The starting design is an 88-residue minibinder that sits against a GYD domain-containing protein, pairing its fourth strand with a target strand while a neighbouring loop rests on a target helix.

Target sequence: MALFGIYGRHEIDACPINNSKNREMMVKIGKRDMKAVCSNYKINKIIGRFHSALEHTFLWIVDAEDPHLIQKLAMEGGVASFNEVKIVPLIEFENVVEMLEKMDK

Starting binder: MSKEDVKELVLKYIKDGKFSALFKGDADDVKEIEVSPTRKGKYLNYTVYDVTVRYKDKDGEEDTLKMTNWIRDDKGKYIIDGYQFAPR

The predicted pose of the binder on its target:
């Protein structure tokens, strides 16, 4: 189990604000049964799902077992159809600080 | 880790079904894997590579899978646990 960031970015003409097909998809994504999604993709907890209309980006932060299942979710769940997607492991800020302090010792 | 090591690792992940939503072919139909380091740099025990997999898909058509892979060195065991890919 680990924290993962799911970052997305789309072009202006693909934005759900400007694109009715992608708007409809995003509404469907918002209506999904998230307990079932988490069970199916081995997501332990959704920390948050955040979107920036000004930047045309999103960030989902999850605690999950397997980033390959997160990759499948992005594809099968639809966000990857109009977003470039990046999935990366995350560590908490305090752990980063701890590692950096050890580098100076 | 050499480019050849990255190619072998990517092939292993394809065979293990780790890219099953992105890779639409059979592992035996992979024609070429091109690997280059990325300008996104290095993060502690991660090295980042741009990977292009050329293959024939299940319909017999030429296809490419382009992705960036974050590869972690876990005491000599290499793990792909980060990805970036274009809309598909």

Binder Tyr83 and Phe85 make backbone hydrogen bonds with target Ile87 and Val85, respectively. The binder loop carrying Lys18, Ala21 and Leu22 covers the target helix from His68 to Met75, while binder Trp70, Tyr46 and Leu44 reach target Val88, Pro89 and Met99. All structures and binding outcomes here are predictions from modelling, not measurements.

Trial 1, Phe85Leu, is predicted to be severely damaging. The binder's phenylalanine lies against target Gln71 and Val85 within the paired strand, and with leucine the model finds no reliable binding position. Leucine is still hydrophobic, so the ring's size and flat face probably matter. The starting sequence stays as the working design.

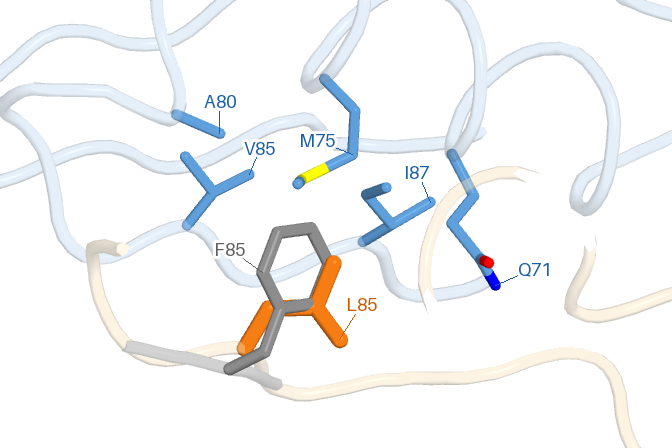
Phe85Leu, with the old side chain in gray, the new one in orange, and target residues including Gln71, Met75 and Val85 in blue. Dashes in these pictures mark polar contacts in a single prediction; the text goes by what most predictions agree on, which may be fewer bonds.

In trial 2, Leu44Met is predicted to be neutral. This binder loop residue trades contact with target Met99 for target Ile91. One hydrophobic contact seems to be worth about as much as the other, and the mutation is not kept.

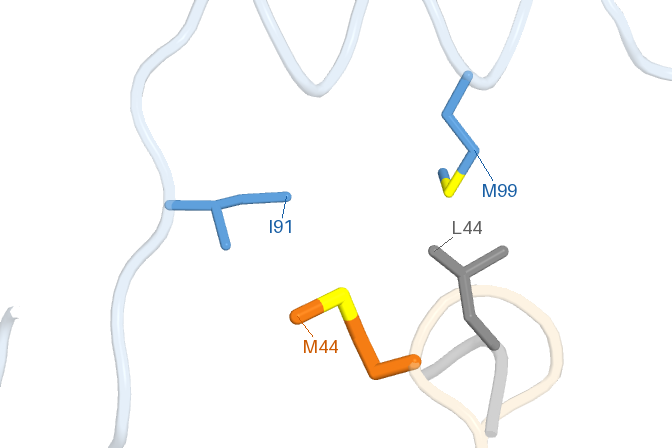
Leu44Met beside target Ile91 and Met99.

Trial 3 makes Tyr43Leu, and the modelled interaction is essentially unchanged. The loop tyrosine only grazes target Ile91 and Val96, and leucine makes no lasting contact, so there is apparently little to lose. The working design keeps tyrosine.

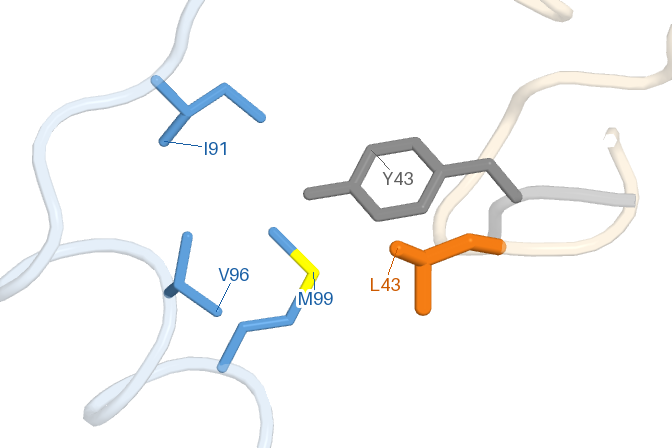
Tyr43Leu with target Ile91, Val96 and Met99.

With Leu22Tyr, trial 4 is predicted to bind more weakly. The loop leucine nestles against target Gln71 and Met75, whereas the variant cannot be placed with confidence. A longer, rigid side chain with a polar tip may fit this helix surface poorly.

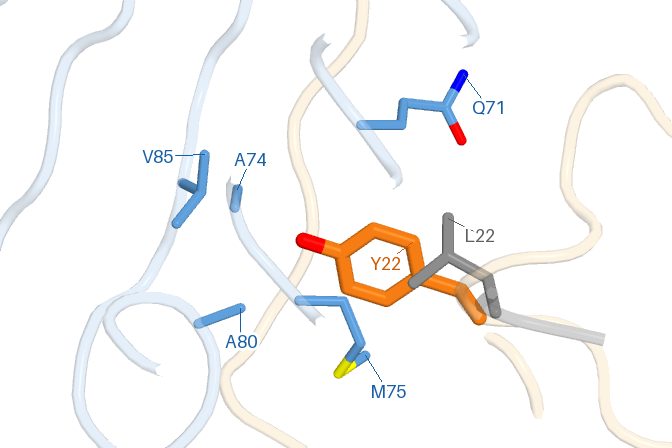
Leu22Tyr near target Gln71, Ala74 and Met75.

Trial 5 combines Lys18Thr and Phe85Val, and the modelled interaction gets much weaker. The original lysine contacts target His68, and the phenylalanine contacts target Gln71 and Val85. No dependable complex emerges after the change. Losing the ring could be enough, given trial 1, but the two effects cannot be separated.

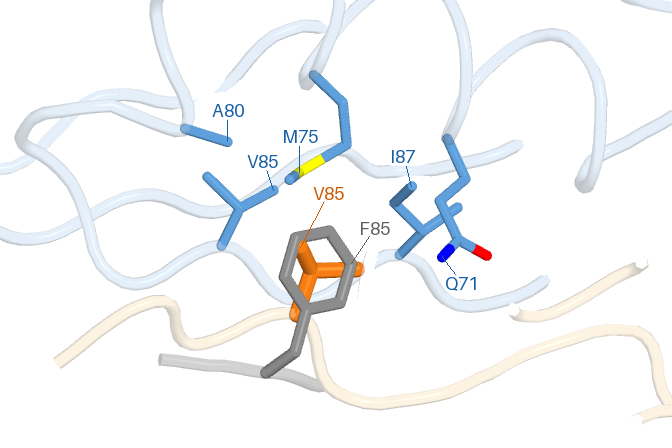
Phe85Val facing target Gln71, Met75 and Val85.

Leu22Ile and Tyr83Ile, paired in trial 6, are predicted to be tolerated, with no net gain. Binder Ile22 still touches target Gln71 and Met75. Binder Ile83 keeps the backbone bond to target Ile87 but gives up tyrosine's packing against target Pro67 and His68, along with its hydrogen bond to that histidine. Both mutations could be harmless, or they could offset each other. The pair is not carried forward.

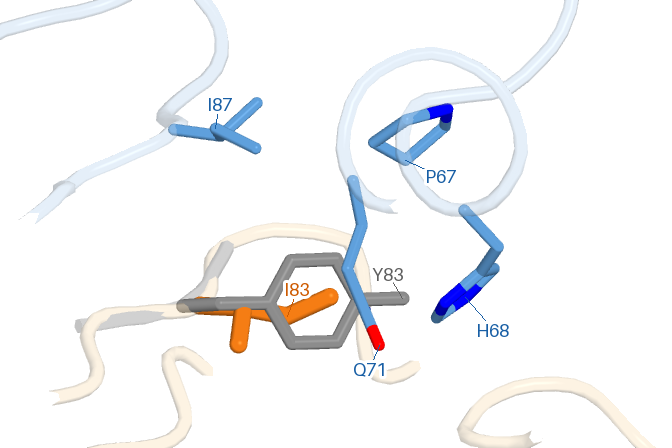
Tyr83Ile among target Pro67, His68, Gln71 and Ile87.

Trial 7, Asp16Glu, leaves predicted binding about where it was. Neither side chain makes a persistent target contact from this spot in the binder's first helix, and the charge is conserved, which probably explains the indifference. Aspartate stays.

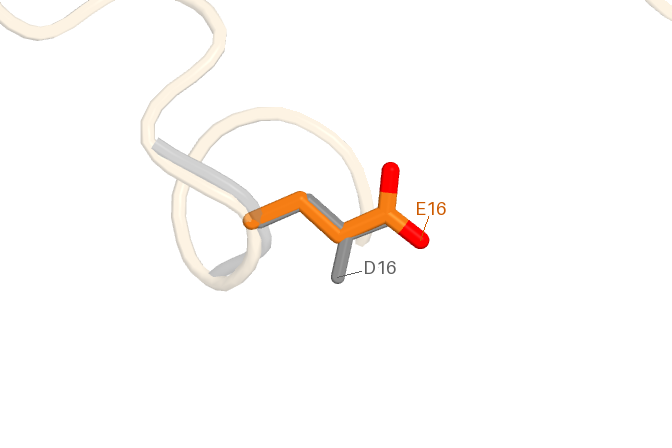
Asp16Glu, with no target residue near enough to draw.

In trial 8, Lys18Gly with Ala21Trp is predicted to be strongly deleterious. The lysine normally rests on target His68 and the alanine on target Lys72 and Met75, but the variant's placement is uncertain. Glycine may loosen the binder loop, tryptophan may crowd the target helix, or both.

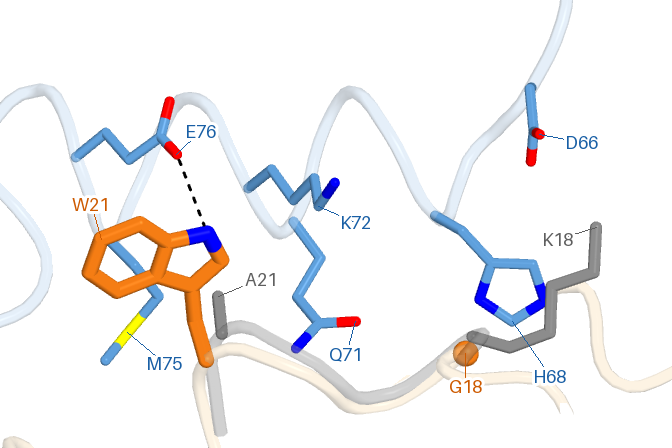
Ala21Trp and Lys18Gly with target Asp66, His68, Lys72 and Met75.

Trial 9 pairs Lys18Gly with Gln84Ile and is predicted to bind far more weakly. Binder Gln84 hydrogen-bonds to target Glu84 and lies against target Lys86, a polar setting in which isoleucine offers no side-chain hydrogen bond. The variant has no trustworthy pose. The glycine shared with trial 8 is a suspect, although neither trial isolates it.

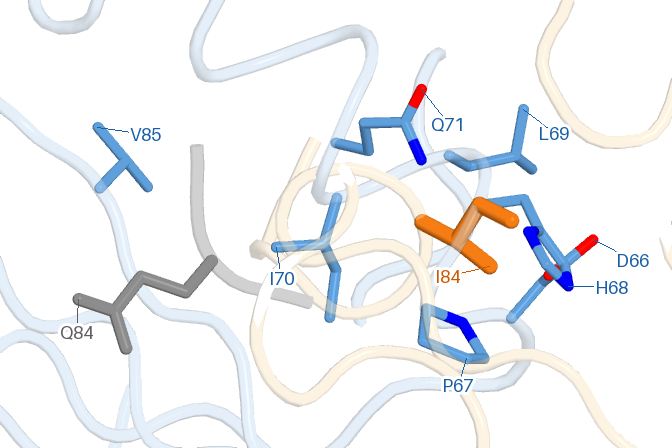
Gln84Ile, with the variant overlaid on the earlier design's pose, near target Pro67, His68 and Gln71.

Gln84Arg, in trial 10, is predicted to be tolerated. Arginine loses the hydrogen bond to target Glu84 but still lies along that residue and target Lys86. The bond therefore looks dispensable when a long polar side chain preserves the packing. With no gain, the working design keeps glutamine.

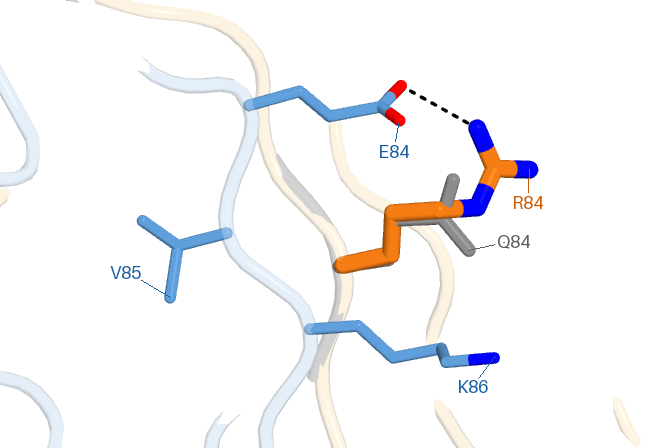
Gln84Arg alongside target Glu84, Val85 and Lys86.

Trial 11 introduces Phe19Leu and Phe85Gln, and the modelled interaction weakens sharply. Binder Phe19 only brushes target Gln71, whereas binder Phe85 sits against both Gln71 and Val85 of the target. The variant does not dock convincingly. A polar amide in place of the strand's ring is the likelier cause, though the loop mutation may contribute.

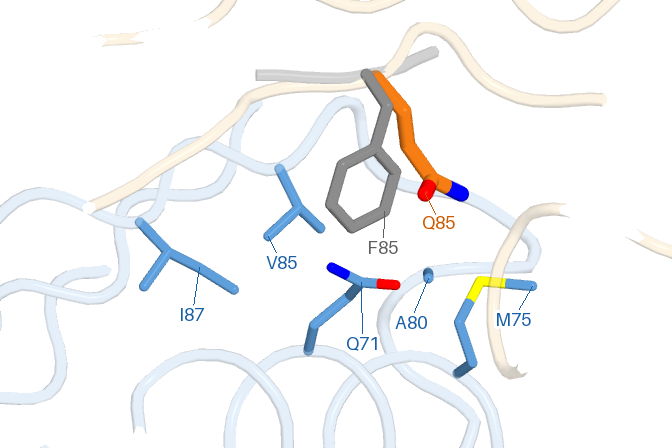
Phe85Gln, with the variant superimposed on the earlier design's pose, beside target Gln71, Met75 and Val85.

In trial 12, Tyr46Ala plus Gln84Trp is predicted to be damaging. Alanine removes the ring that the binder's second strand lays on target Pro89, while tryptophan adds bulk at a position facing target Glu84 and Lys86. Either could hurt, and the modelled complex is too uncertain to tell which.

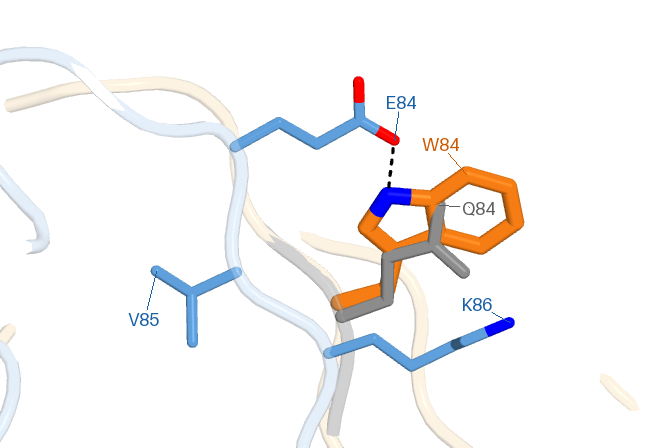
Gln84Trp with target Glu84, Val85 and Lys86.

Trial 13, Ser20Glu with Pro87Leu, is predicted to bind more weakly. The serine makes only glancing contact with target Lys72, while the proline fits against target Phe82, Asn83 and Glu84. Glutamate might in principle attract that lysine, but no reliable pose supports this. Losing proline's rigidity just beyond the paired strand is one possible cost.

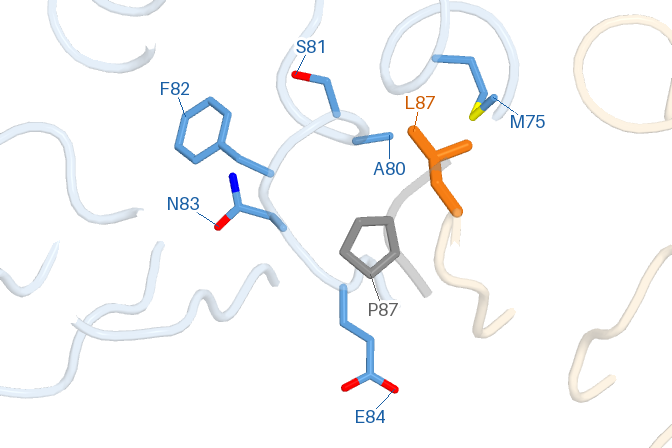
Pro87Leu near target Phe82, Asn83 and Glu84.

With Leu22Ser in trial 14, the modelled interaction gets weaker. Small, polar serine is unlikely to replace leucine's packing on target Gln71 and Met75, and the binder has no well-defined placement. Together with the tyrosine result, this suggests a preference for a medium-sized aliphatic residue.

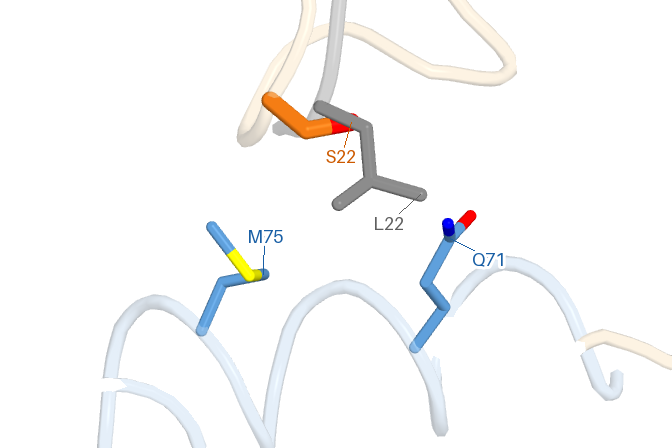
Leu22Ser opposite target Gln71 and Met75.

Trial 15 brings Gln84Glu and Pro87Val, a combination predicted to be highly deleterious. Both original residues touch target Glu84, so the new glutamate could suffer charge repulsion while valine removes proline's backbone constraint. These remain inferences, since no credible complex is found. The working design is still the starting sequence.

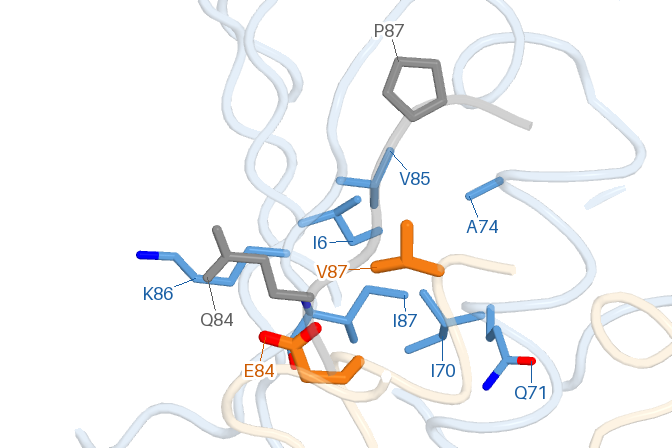
Pro87Val and Gln84Glu, with the variant laid over the earlier design's pose, near target Gln71, Val85 and Lys86.

Trial 16 makes Tyr83Ile alone, and the modelled interaction gets much stronger. Isoleucine keeps the backbone bond to target Ile87 and shifts its packing from target Pro67 and His68 to Gln71 and Ile87. The binder loop adjusts too: Lys18 gains a salt bridge to target Asp66, and Ser20 gains a backbone hydrogen bond to target Gln71 and takes over binder Ala21's contact with target Lys72.

A compact, beta-branched residue suits a strand and may let the loop settle better on the helix. Comparison with trial 6 suggests that Leu22Ile cancels this benefit. Tyr83Ile enters the working design.

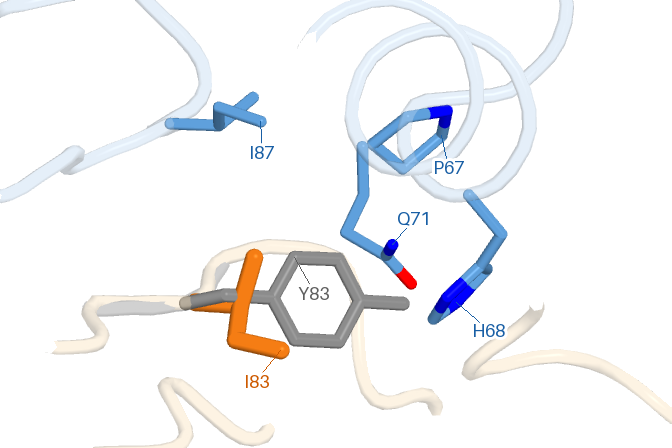
Tyr83Ile with target Pro67, His68, Gln71 and Ile87.

Trial 17 applies Phe85Leu to this background and is predicted to bind far more weakly. The ring now contacts target Met75 and Ala80 as well as Gln71 and Val85, and leucine again leaves the binding position unresolved. The improved strand apparently cannot compensate, so phenylalanine stays.

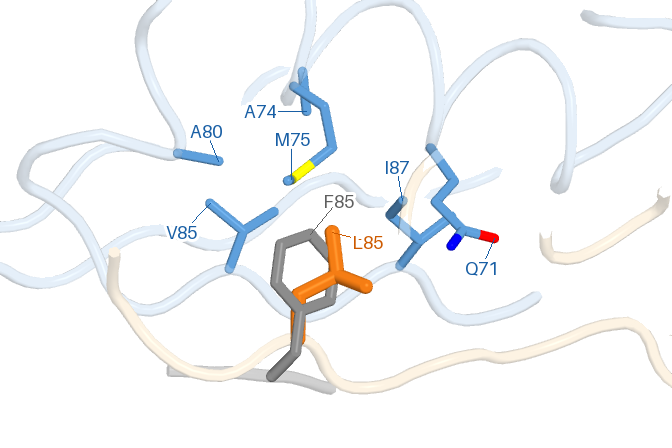
Phe85Leu among target Gln71, Met75, Ala80 and Val85.

In trial 18, Tyr13Glu and Ile83Phe together are predicted to be deleterious. In the binder's first helix, glutamate replaces packing on target His68 with a hydrogen bond. Phenylalanine returns to target Pro67 and His68, much like the original tyrosine. Binder Phe19 and Ala21 pick up contacts with target Gln71 and Lys72, but binder Lys18 and Ser20 lose their backbone bonds to the helix, and the serine also leaves target Lys72. This fits the idea that a ring at binder position 83 hinders the loop's seating, although Tyr13Glu may share the blame. Neither is kept.

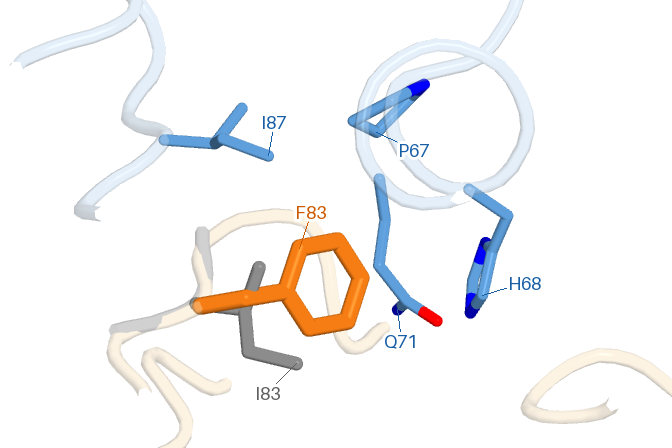
Ile83Phe beside target Pro67, His68, Gln71 and Ile87.

Trial 19 combines Ala21Leu with Tyr43Leu and is predicted to be advantageous. Binder Leu21 retains alanine's contact with target Met75 and extends to Glu76, while binder Leu22 lets go of that methionine. Binder position 43 has no stable contact before or after. Since Tyr43Leu alone is neutral in trial 3, better coverage of the helix by Leu21 is the likelier explanation, though it is not isolated on this background. Both mutations join the working design.

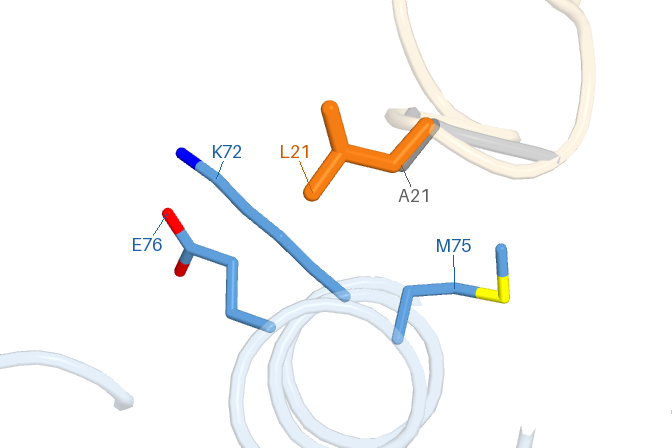
Ala21Leu next to target Lys72, Met75 and Glu76.

The best design overall carries Ala21Leu, Tyr43Leu and Tyr83Ile. Its interface is modelled with confidence, and it is predicted to bind much more tightly than the start.

Final binder: MSKEDVKELVLKYIKDGKFSLLFKGDADDVKEIEVSPTRKGKLLNYTVYDVTVRYKDKDGEEDTLKMTNWIRDDKGKYIIDGIQFAPR

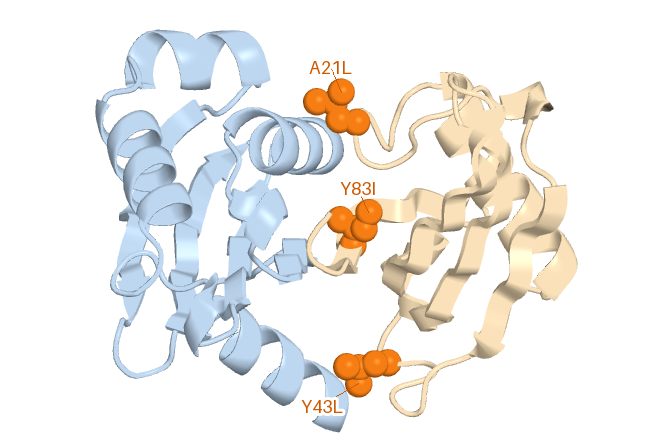
The whole final complex, with the target in pale blue, the binder in pale orange, and side chains that differ from the start as orange spheres.

For this target, the predictions favor a binder strand that pairs with the backbone of target Val85 and Ile87. That strand does best with compact isoleucine at position 83 and phenylalanine at 85, whose ring covers target Gln71, Met75, Ala80 and Val85. Between them, binder position 84 accepts glutamine or arginine against target Glu84 and Lys86.

Along the target helix, the favored binder loop has Lys18 reaching target Asp66 and His68, Ser20 bonding to target Gln71, and leucines at 21 and 22 for packing. Binder Tyr13, Tyr46 and Pro87 are sensible to retain, though they are only changed in pairs, while the substitutions tried at binder positions 16, 43 and 44 matter little alone. The predictions argue against losing the binder's ring at 85, placing a ring at 83, or putting tyrosine or serine at 22. More tentatively, they also disfavor replacing binder Lys18 or making binder position 84 acidic or hydrophobic.